Review of a minibinder design for RNA polymerase subunit sigma-70

The target was RNA polymerase subunit sigma-70 from Actinomycetes.

Target sequence: MGHGTASTATATSSLDQGSLVARAQDGDLAAFDELVQRYSSRLYRYAYSMLGNRQDAEDALQDTLVRVWRFLPELTSVDAFGAWTYRALTRQCFTLLARRRAQRTEAYAADSLAVLADGQRPGPGPTEEDPADHVVSRQRLEELTRLVHLLPPEQRACWLLREVQGHSYGQIAAVLGVPESTVRGRLARARERLAEGMTSWR

Starting binder sequence: MISEKELRKKLRKRIRKNLKQDFFEEYIKRLEKKVGPEIAEKAKKFMEKHWDDLDIDDLYQIFLYFLFTSFFR

Co-folded model of the target and the binder:
Amino acid sequence: MGHGTASTATATSSLDQGSLVARAQDGDLAAFDELVQRYSSRLYRYAYSMLGNRQDAEDALQDTLVRVWRFLPELTSVDAFGAWTYRALTRQCFTLLARRRAQRTEAYAADSLAVLADGQRPGPGPTEEDPADHVVSRQRLEELTRLVHLLPPEQRACWLLREVQGHSYGQIAAVLGVPESTVRGRLARARERLAEGMTSWR
Amino acid sequence: MISEKELRKKLRKRIRKNLKQDFFEEYIKRLEKKVGPEIAEKAKKFMEKHWDDLDIDDLYQIFLYFLFTSFFR
């Protein structure tokens, strides 16, 4: 009777998250792989939106998931896995953003001559693409990306978790380790800054 | 067991394989709640038309574009 083996394989893909977390805590790599399957797209999107490029987002997510695997046996509640993982990824993103800020400051201090002359981007002015693509243009996508990245990291995280990832205010508070009132304040400021940047988009 | 080096390699491959997985289930449904079914369906059709030509980062930026239009409605 092959129930145990077949059940384990079928049960891994059909198990609820708490059961997968418990198995992964015991070293079951297939259970961990299933958790990764369920989370990686959302986590990648969040990291990409925080960091602005694929390589850094993949690196941050990879590093996060290695640490999650390593420290998963120490998680005391299986129900906390989602918030715990998002918190770990957020910390990785903040670390990388802080490193970038330090590098820009160092580079700026080293180059006092010509940086502003290189502020232009390639591309024609207000050229729209094909009429069939009038809803979206490359220039507007690039400006949208810029506006999101002008948000301070804590506001950016709140906005992304709320608006893109669909987290409740309570879930965001748990991920970021702040009160819900702080989450609401950060969201209000993020929305205000984005609206100001988008006034020319009417 | 699995070394950290081998785990990193496995995770990177999994991440890259899964980039577009469940994209419509995760994002179009949320978009519909924000901008209504007509605009969300237009966004979905545009993404489906270009699915093979756009990478996940492009698809995400299109999603953000439609989401941002809801700020001004």
């Amino acid at each position: 009777m092959g129930h145990g083996t077949a059940s384990t394989a079928t049960a891994t893909s059909s198990l609820d998250q708490g059961s997968l977390v418990a198995r992964a805590q015991d070293g079951d790599l297939a259970a961990f792989d299933e958790l990764v399957q369920r989370y990686s797209s959302r986590l990648y999107r969040y990291a990409y939106s925080m960091l602005g490029n694929r390589q850094d987002a993949e690196d941050a997510l990879q590093d996060t998931l290695v640490r999650v695997w390593r420290f998963l046996p120490e998680l005391t509640s299986v129900d906390a896995f989602g918030a715990w993982t998002y918190r770990a990824l957020t910390r990785q993103c903040f670390t990388l953003l802080a490193r970038r800020r330090a590098q820009r400051t160092e580079a700026y201090a080293a180059d006092s001559l010509a940086v502003l002359a290189d502020g232009q981007r390639p591309g024609p002015g207000p050229t729209e693409e094909d009429p069939a693509d009038h809803v979206v243009s490359r220039q507007r996508l690039e400006e949208l990306t810029r506006l999101v990245h002008l948000l301070p990291p804590e506001q950016r995280a709140c906005w992304l978790l709320r608006e893109v990832q669909g987290h409740s205010y309570g879930q965001i508070a748990a991920v970021l380790g702040v009160p819900e009132s702080t989450v609401r304040g950060r969201l209000a400021r993020a929305r205000e800054r984005l609206a100001e940047g988008m006034t020319s988009w009417r | 067991m699995i070394s950290e080096k081998e785990l990193r390699k496995k995770l990177r491959k999994r991440i890259r394989k899964n980039l577009k997985q469940d994209f419509f289930e995760e994002y179009i449904k949320r978009l519909e709640k924000k901008v209504g079914p007509e605009i969300a369906e237009k966004a979905k059709k545009f993404m489906e038309k270009h699915w093979d030509d756009l990478d996940i980062d492009d698809l995400y930026q299109i999603f953000l574009y439609f989401l941002f239009t809801s700020f001004f409605r």

All structures and outcomes here were predicted rather than measured, and real binding may differ.

The first round changed the binder's E to Q at position 26 and F to L at position 68. E26 had formed a salt bridge with target R42, while F68 lay against target L144, V148, W159, L194 and M198. Predicted affinity was much higher, and this design became the template for further substitutions. Q26 still touched R42, and L68 kept L144, W159 and M198. Leucine may have fitted that hydrophobic patch more easily, though neither substitution was tested alone.

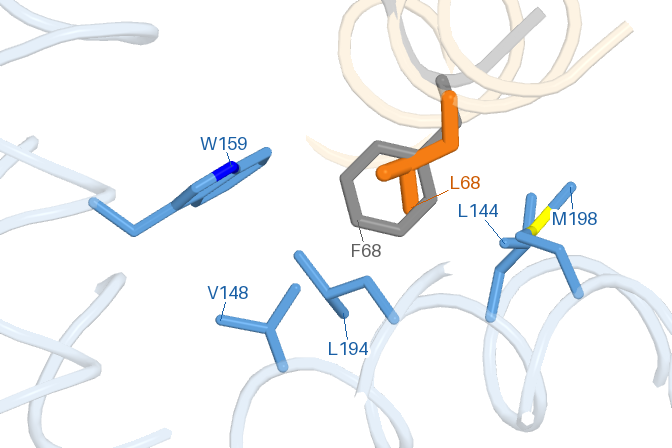
F to L at position 68 with target L144, V148, W159, L194 and M198 (old side chain gray, new orange, target blue). In every panel, a dashed line is a polar contact in that particular model; the description keeps to bonds found in a majority of the models.

Round two combined K to N at position 10 with R to S at position 14, in the first helix. K10 had grazed target L29 and D33; R14 had paired with D33 and touched target V36 and Q37. Predicted affinity hardly moved, and the template stayed. Neither new residue made much contact, suggesting that the salt bridge was dispensable.

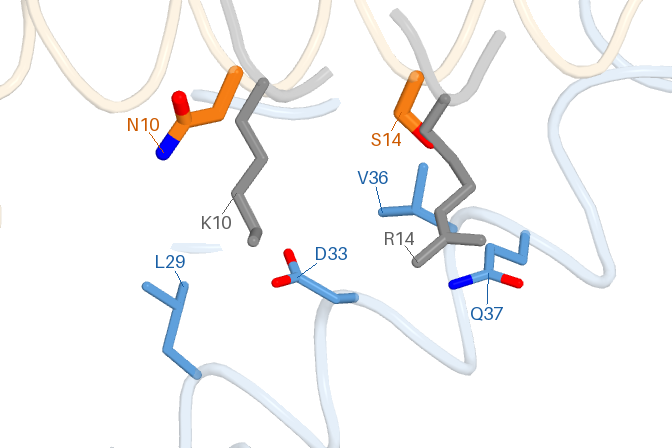
K to N at position 10 and R to S at position 14, with target L29, D33, V36 and Q37.

Next came L to Y at position 64, in the fourth helix, where leucine had rested against target T145, V148 and W159. The variant was dropped with far lower predicted affinity. Y64 met target S49 and T145, the binder shifted, and its Q21 lost hydrogen bonds to target Q37 and S41. The ring was probably too large for the site.

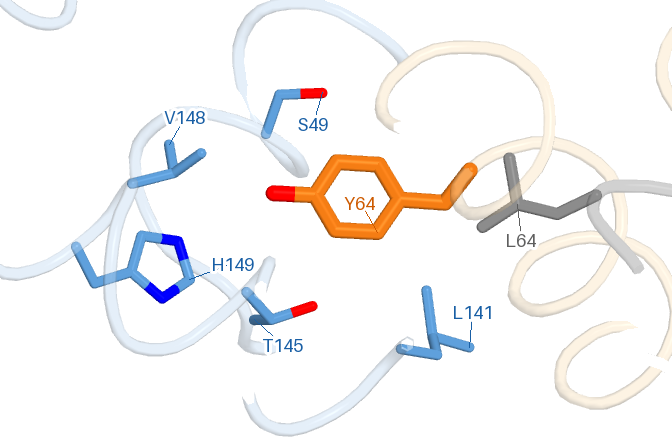
L to Y at position 64, the old binder overlaid on the new pose, with target S49, T145 and V148.

Round four made R to I at position 30 and L to Q at position 68. R30 had touched target V164 and G166, and L68 target L144, W159 and M198. With predicted affinity about level, the template was retained. I30 kept V164, while Q68 met target L144, M198 and W201. Tolerance of polar glutamine suggested that size mattered more than hydrophobicity at 68.

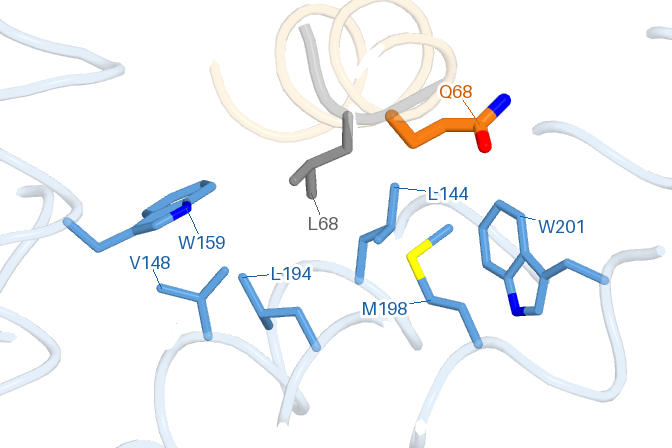
L to Q at position 68, with target L144, W159, M198 and W201.

Round five tried K to V at position 9, where lysine had only brushed target Q62. Predicted affinity was essentially unchanged, and valine was not kept. It brushed Q62 just as lightly, as might be expected at the interface's edge.

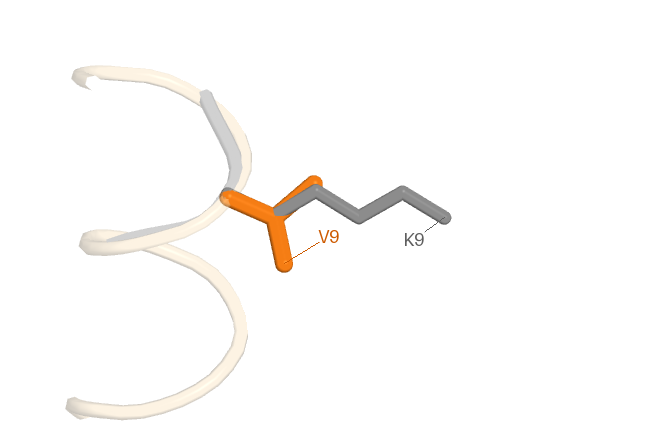
K to V at position 9, with no target residue near enough to draw.

At the binder's tail, round six made F to Y at position 72 and R to F at position 73. F72 had covered target R191, L194, A195 and M198, while R73 scarcely reached target R202. Similar predicted affinity left the template in place. Y72 hydrogen-bonded to target W159, and F73 lay against target M198, W201 and R202, but extra contacts at this end apparently added little.

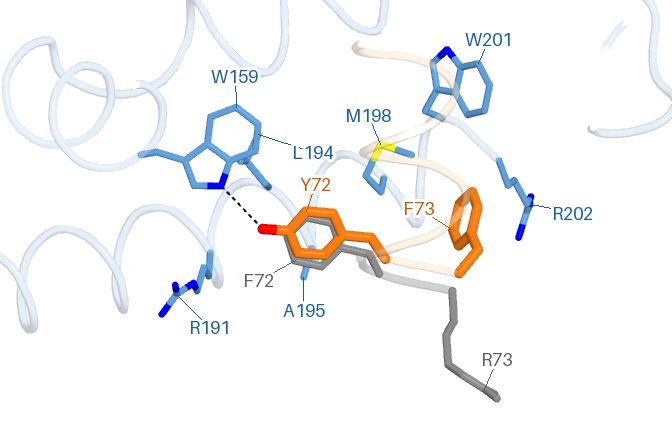
F to Y at position 72 and R to F at position 73, with target W159, M198, W201 and R202.

Round seven changed L to N at position 7, which had sat against target V66 and W69. Predicted affinity held steady, and leucine stayed. N7 had no lasting contact, while binder D22 gained bonds to target S41 and R45. Either these compensated or the leucine had contributed little.

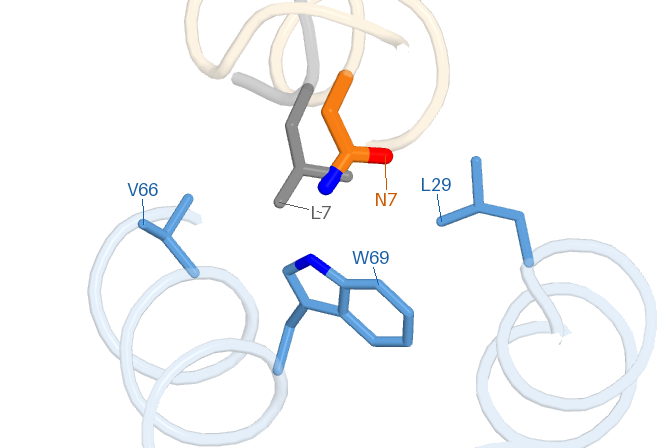
L to N at position 7, with target L29, V66 and W69.

Round eight paired D to E at position 55 with L to F at position 68. D55, in a loop, had formed a salt bridge with target R54, and L68 had contacted target L144, W159 and M198. Predicted affinity came out much lower, so both were discarded. E55 kept the bridge, and F68 regained target V148 and L194. Together with the first round, this suggested that the ring fitted poorly despite touching more, although E55 could have contributed.

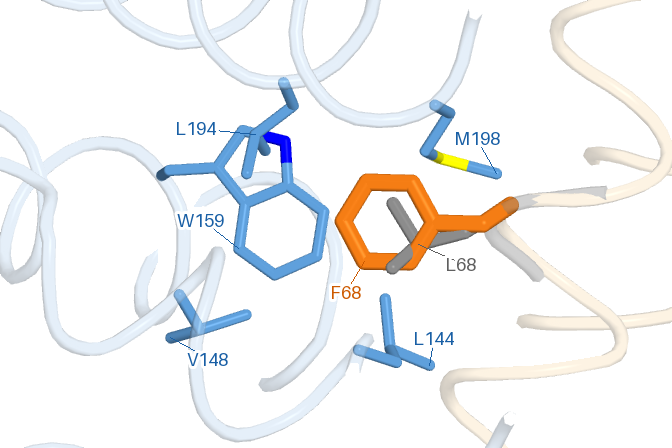
L to F at position 68, with target L144, V148, W159, L194 and M198.

Round nine brought I to F at position 56 and F to I at position 72. I56 had touched target Y44 and R45, and F72 target R191, L194, A195 and M198. The pair gave lower predicted affinity and was set aside. F56 kept the same partners, whereas I72 lost R191 and L194. Either crowding at 56 or uncompensated loss of packing at 72 could have been responsible.

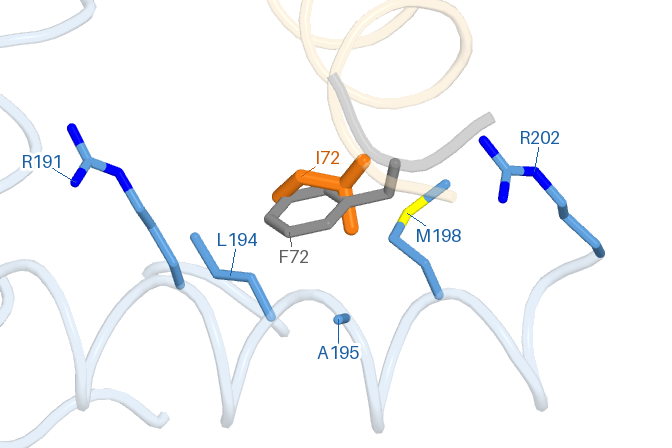
F to I at position 72, with target R191, L194, A195 and M198.

In the second helix, round ten made Y to V at position 27 and R to L at position 30. Y27 had contacted target R45, V164 and Q165, and R30 target V164 and G166. Predicted affinity was comparable, and the template stood. V27 only skimmed R45 and L30 kept V164, so neither original side chain seemed essential.

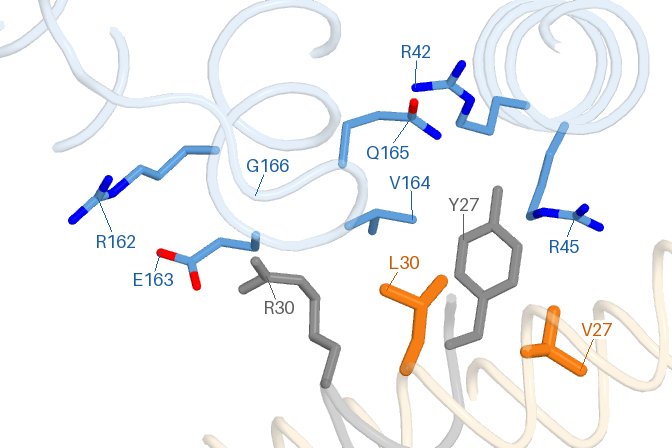
Y to V at position 27 and R to L at position 30, with target R45, V164, Q165 and G166.

Round eleven changed L to M at position 19 and F to L at position 71. L19 had leaned on target Y44, and F71 on target E163. Predicted affinity was higher, and both entered the template. M19 kept Y44 and reached target R54 and E58, while L71 made only glancing contacts. Methionine's reach or the removal of a ring beside an acidic residue may have helped; the round could not separate them.

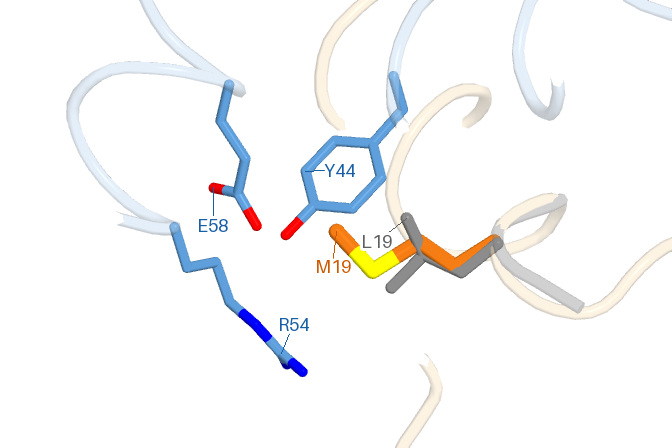
L to M at position 19, with target Y44, R54 and E58.

Round twelve tried Y to W at position 65 and F to E at position 72. Y65 had lain against target V136, L141, L144 and W201, and F72 against target R191, L194, A195 and M198. No real change in predicted affinity followed, and neither was adopted. W65 traded W201 for target V135. E72 kept M198 and formed a salt bridge with target R202, perhaps offsetting lost packing.

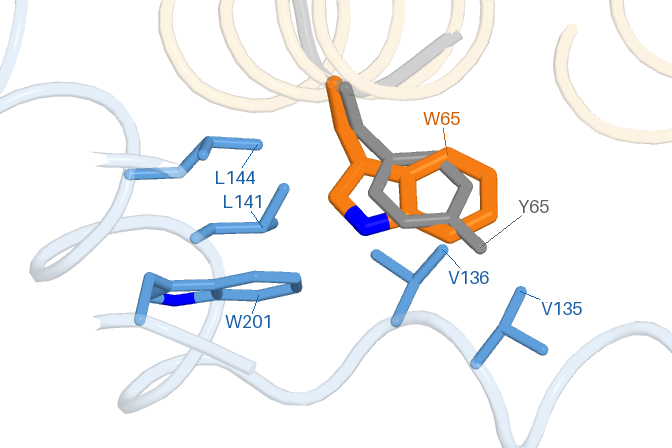
Y to W at position 65, with target V135, V136, L141, L144 and W201.

Round thirteen combined I to W at position 15 with D to Y at position 57. I15 had touched target L61 and Q62; D57 had bonded to target Y44 and R54 and touched target Y48. Predicted affinity stayed about the same, so the template remained. W15 kept both partners and Y57 only Y48. New bonds from binder D22 to target S41 and R45 may have balanced the losses.

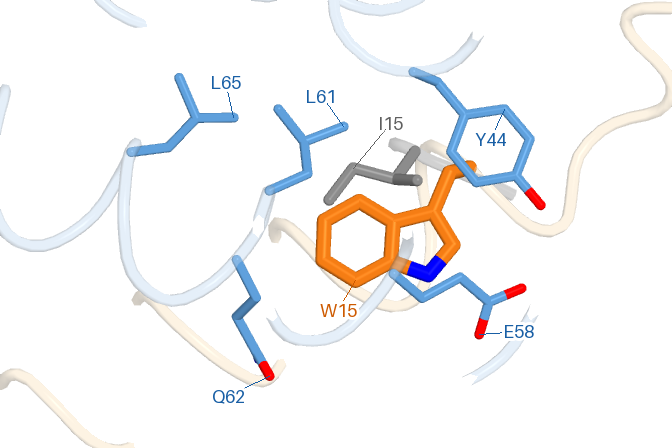
I to W at position 15, with target Y44, L61 and Q62.

Round fourteen made R to E at position 8 and L to Y at position 68. R8 had paired with target D63 and touched target Q62 and V66, while L68 met target L144, W159 and M198. Far lower predicted affinity ruled the pair out. E8 retained only Q62, and Y68 added target L194. Charge reversal near D63 and renewed aromatic bulk at 68 were both plausible causes.

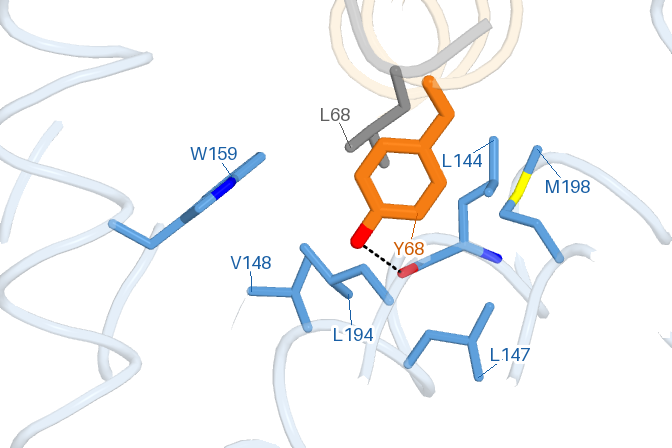
L to Y at position 68, with target L144, W159, L194 and M198.

Round fifteen introduced K to A at position 49, in the third helix, and F to K at position 63. K49 had formed a salt bridge with target D133, and F63 had covered target V164. Predicted affinity was sharply lower, and neither was kept. A49 lost the bridge, and K63 hardly reached V164. The missing ion pair, a charge beside a hydrophobic residue, or both could explain the drop.

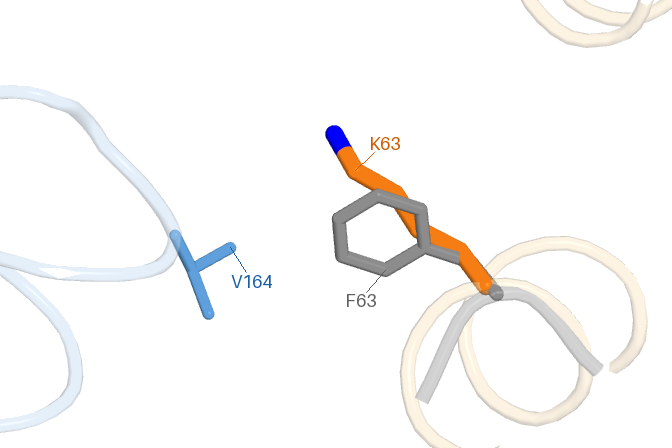
F to K at position 63, with target V164.

Round sixteen changed Y to S at position 27, where the ring had rested on target R45 and V164. This gave higher predicted affinity and a new template. S27 hydrogen-bonded to R45, while binder I15 and F23 gained contact with target Y44. A small polar residue probably let the helix settle while bonding to R45, which valine's side chain could not do.

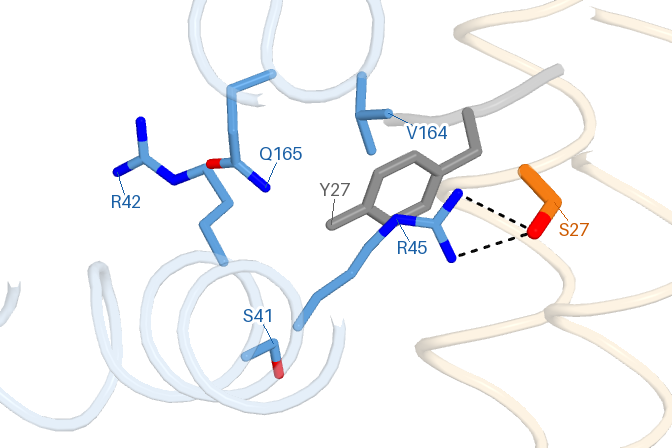
Y to S at position 27, with target R45, V164 and Q165.

Round seventeen tried S to H at position 27 and F to W at position 66. S27 had bonded to target R45, and F66 had grazed target P131. Predicted affinity was lower, leaving the template unchanged. H27 kept the bond, W66 had no stable contact, and binder I15 and F23 lost target Y44. Bulk at 27 may have undone the closer fit, although W66 could have shared the cost.

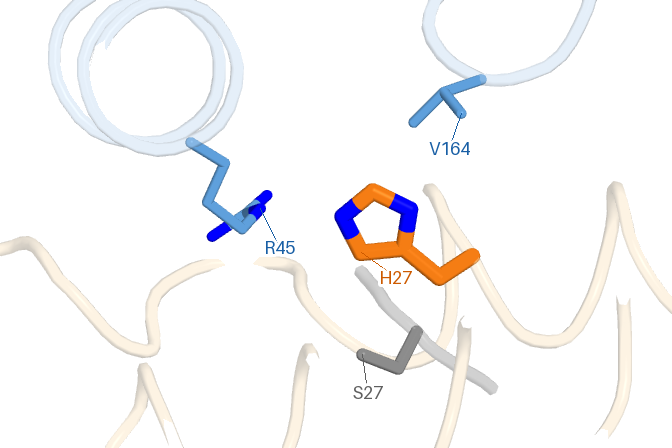
S to H at position 27, with target R45 and V164.

The best design came from round sixteen, with much higher predicted affinity than the start and a confidently modelled interface. It carried M19, Q26, S27, L68 and L71.

Final binder sequence: MISEKELRKKLRKRIRKNMKQDFFEQSIKRLEKKVGPEIAEKAKKFMEKHWDDLDIDDLYQIFLYFLLTSLFR

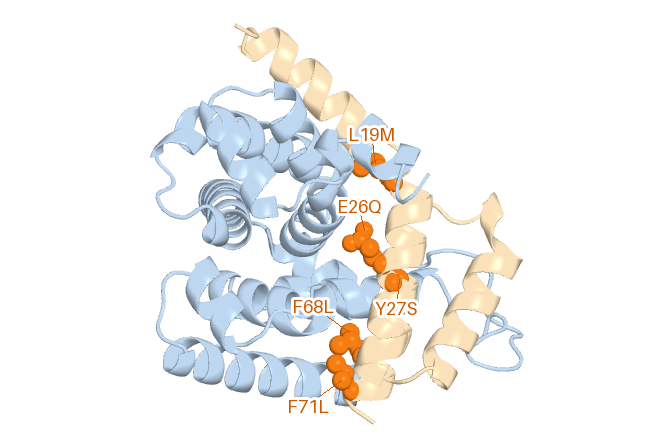
The final complex, with the target pale blue, the binder pale orange and substituted side chains as orange spheres.

Overall, the predictions favored a fourth helix sized to the target's hydrophobic surface: leucine at binder positions 64 and 68 against target W159, phenylalanine at 63 against target V164, and an aromatic residue at 65 near target L141. In the second helix they favored small, polar serine at 27 facing target R45, and methionine at 19, which was tested only alongside leucine at 71. Binder R8 and K49, near target D63 and D133 respectively, seemed worth keeping positive, though that evidence came from paired substitutions. Binder positions 7, 9, 10, 14, 15, 30, 57 and 73 tolerated the changes tried. The predictions argued against tyrosine at 64 and, less directly, against aromatic rings at 68, lysine at 63 and bulky residues at 27. Near target W159 and R45, they favored side chains that fitted over those that simply touched more.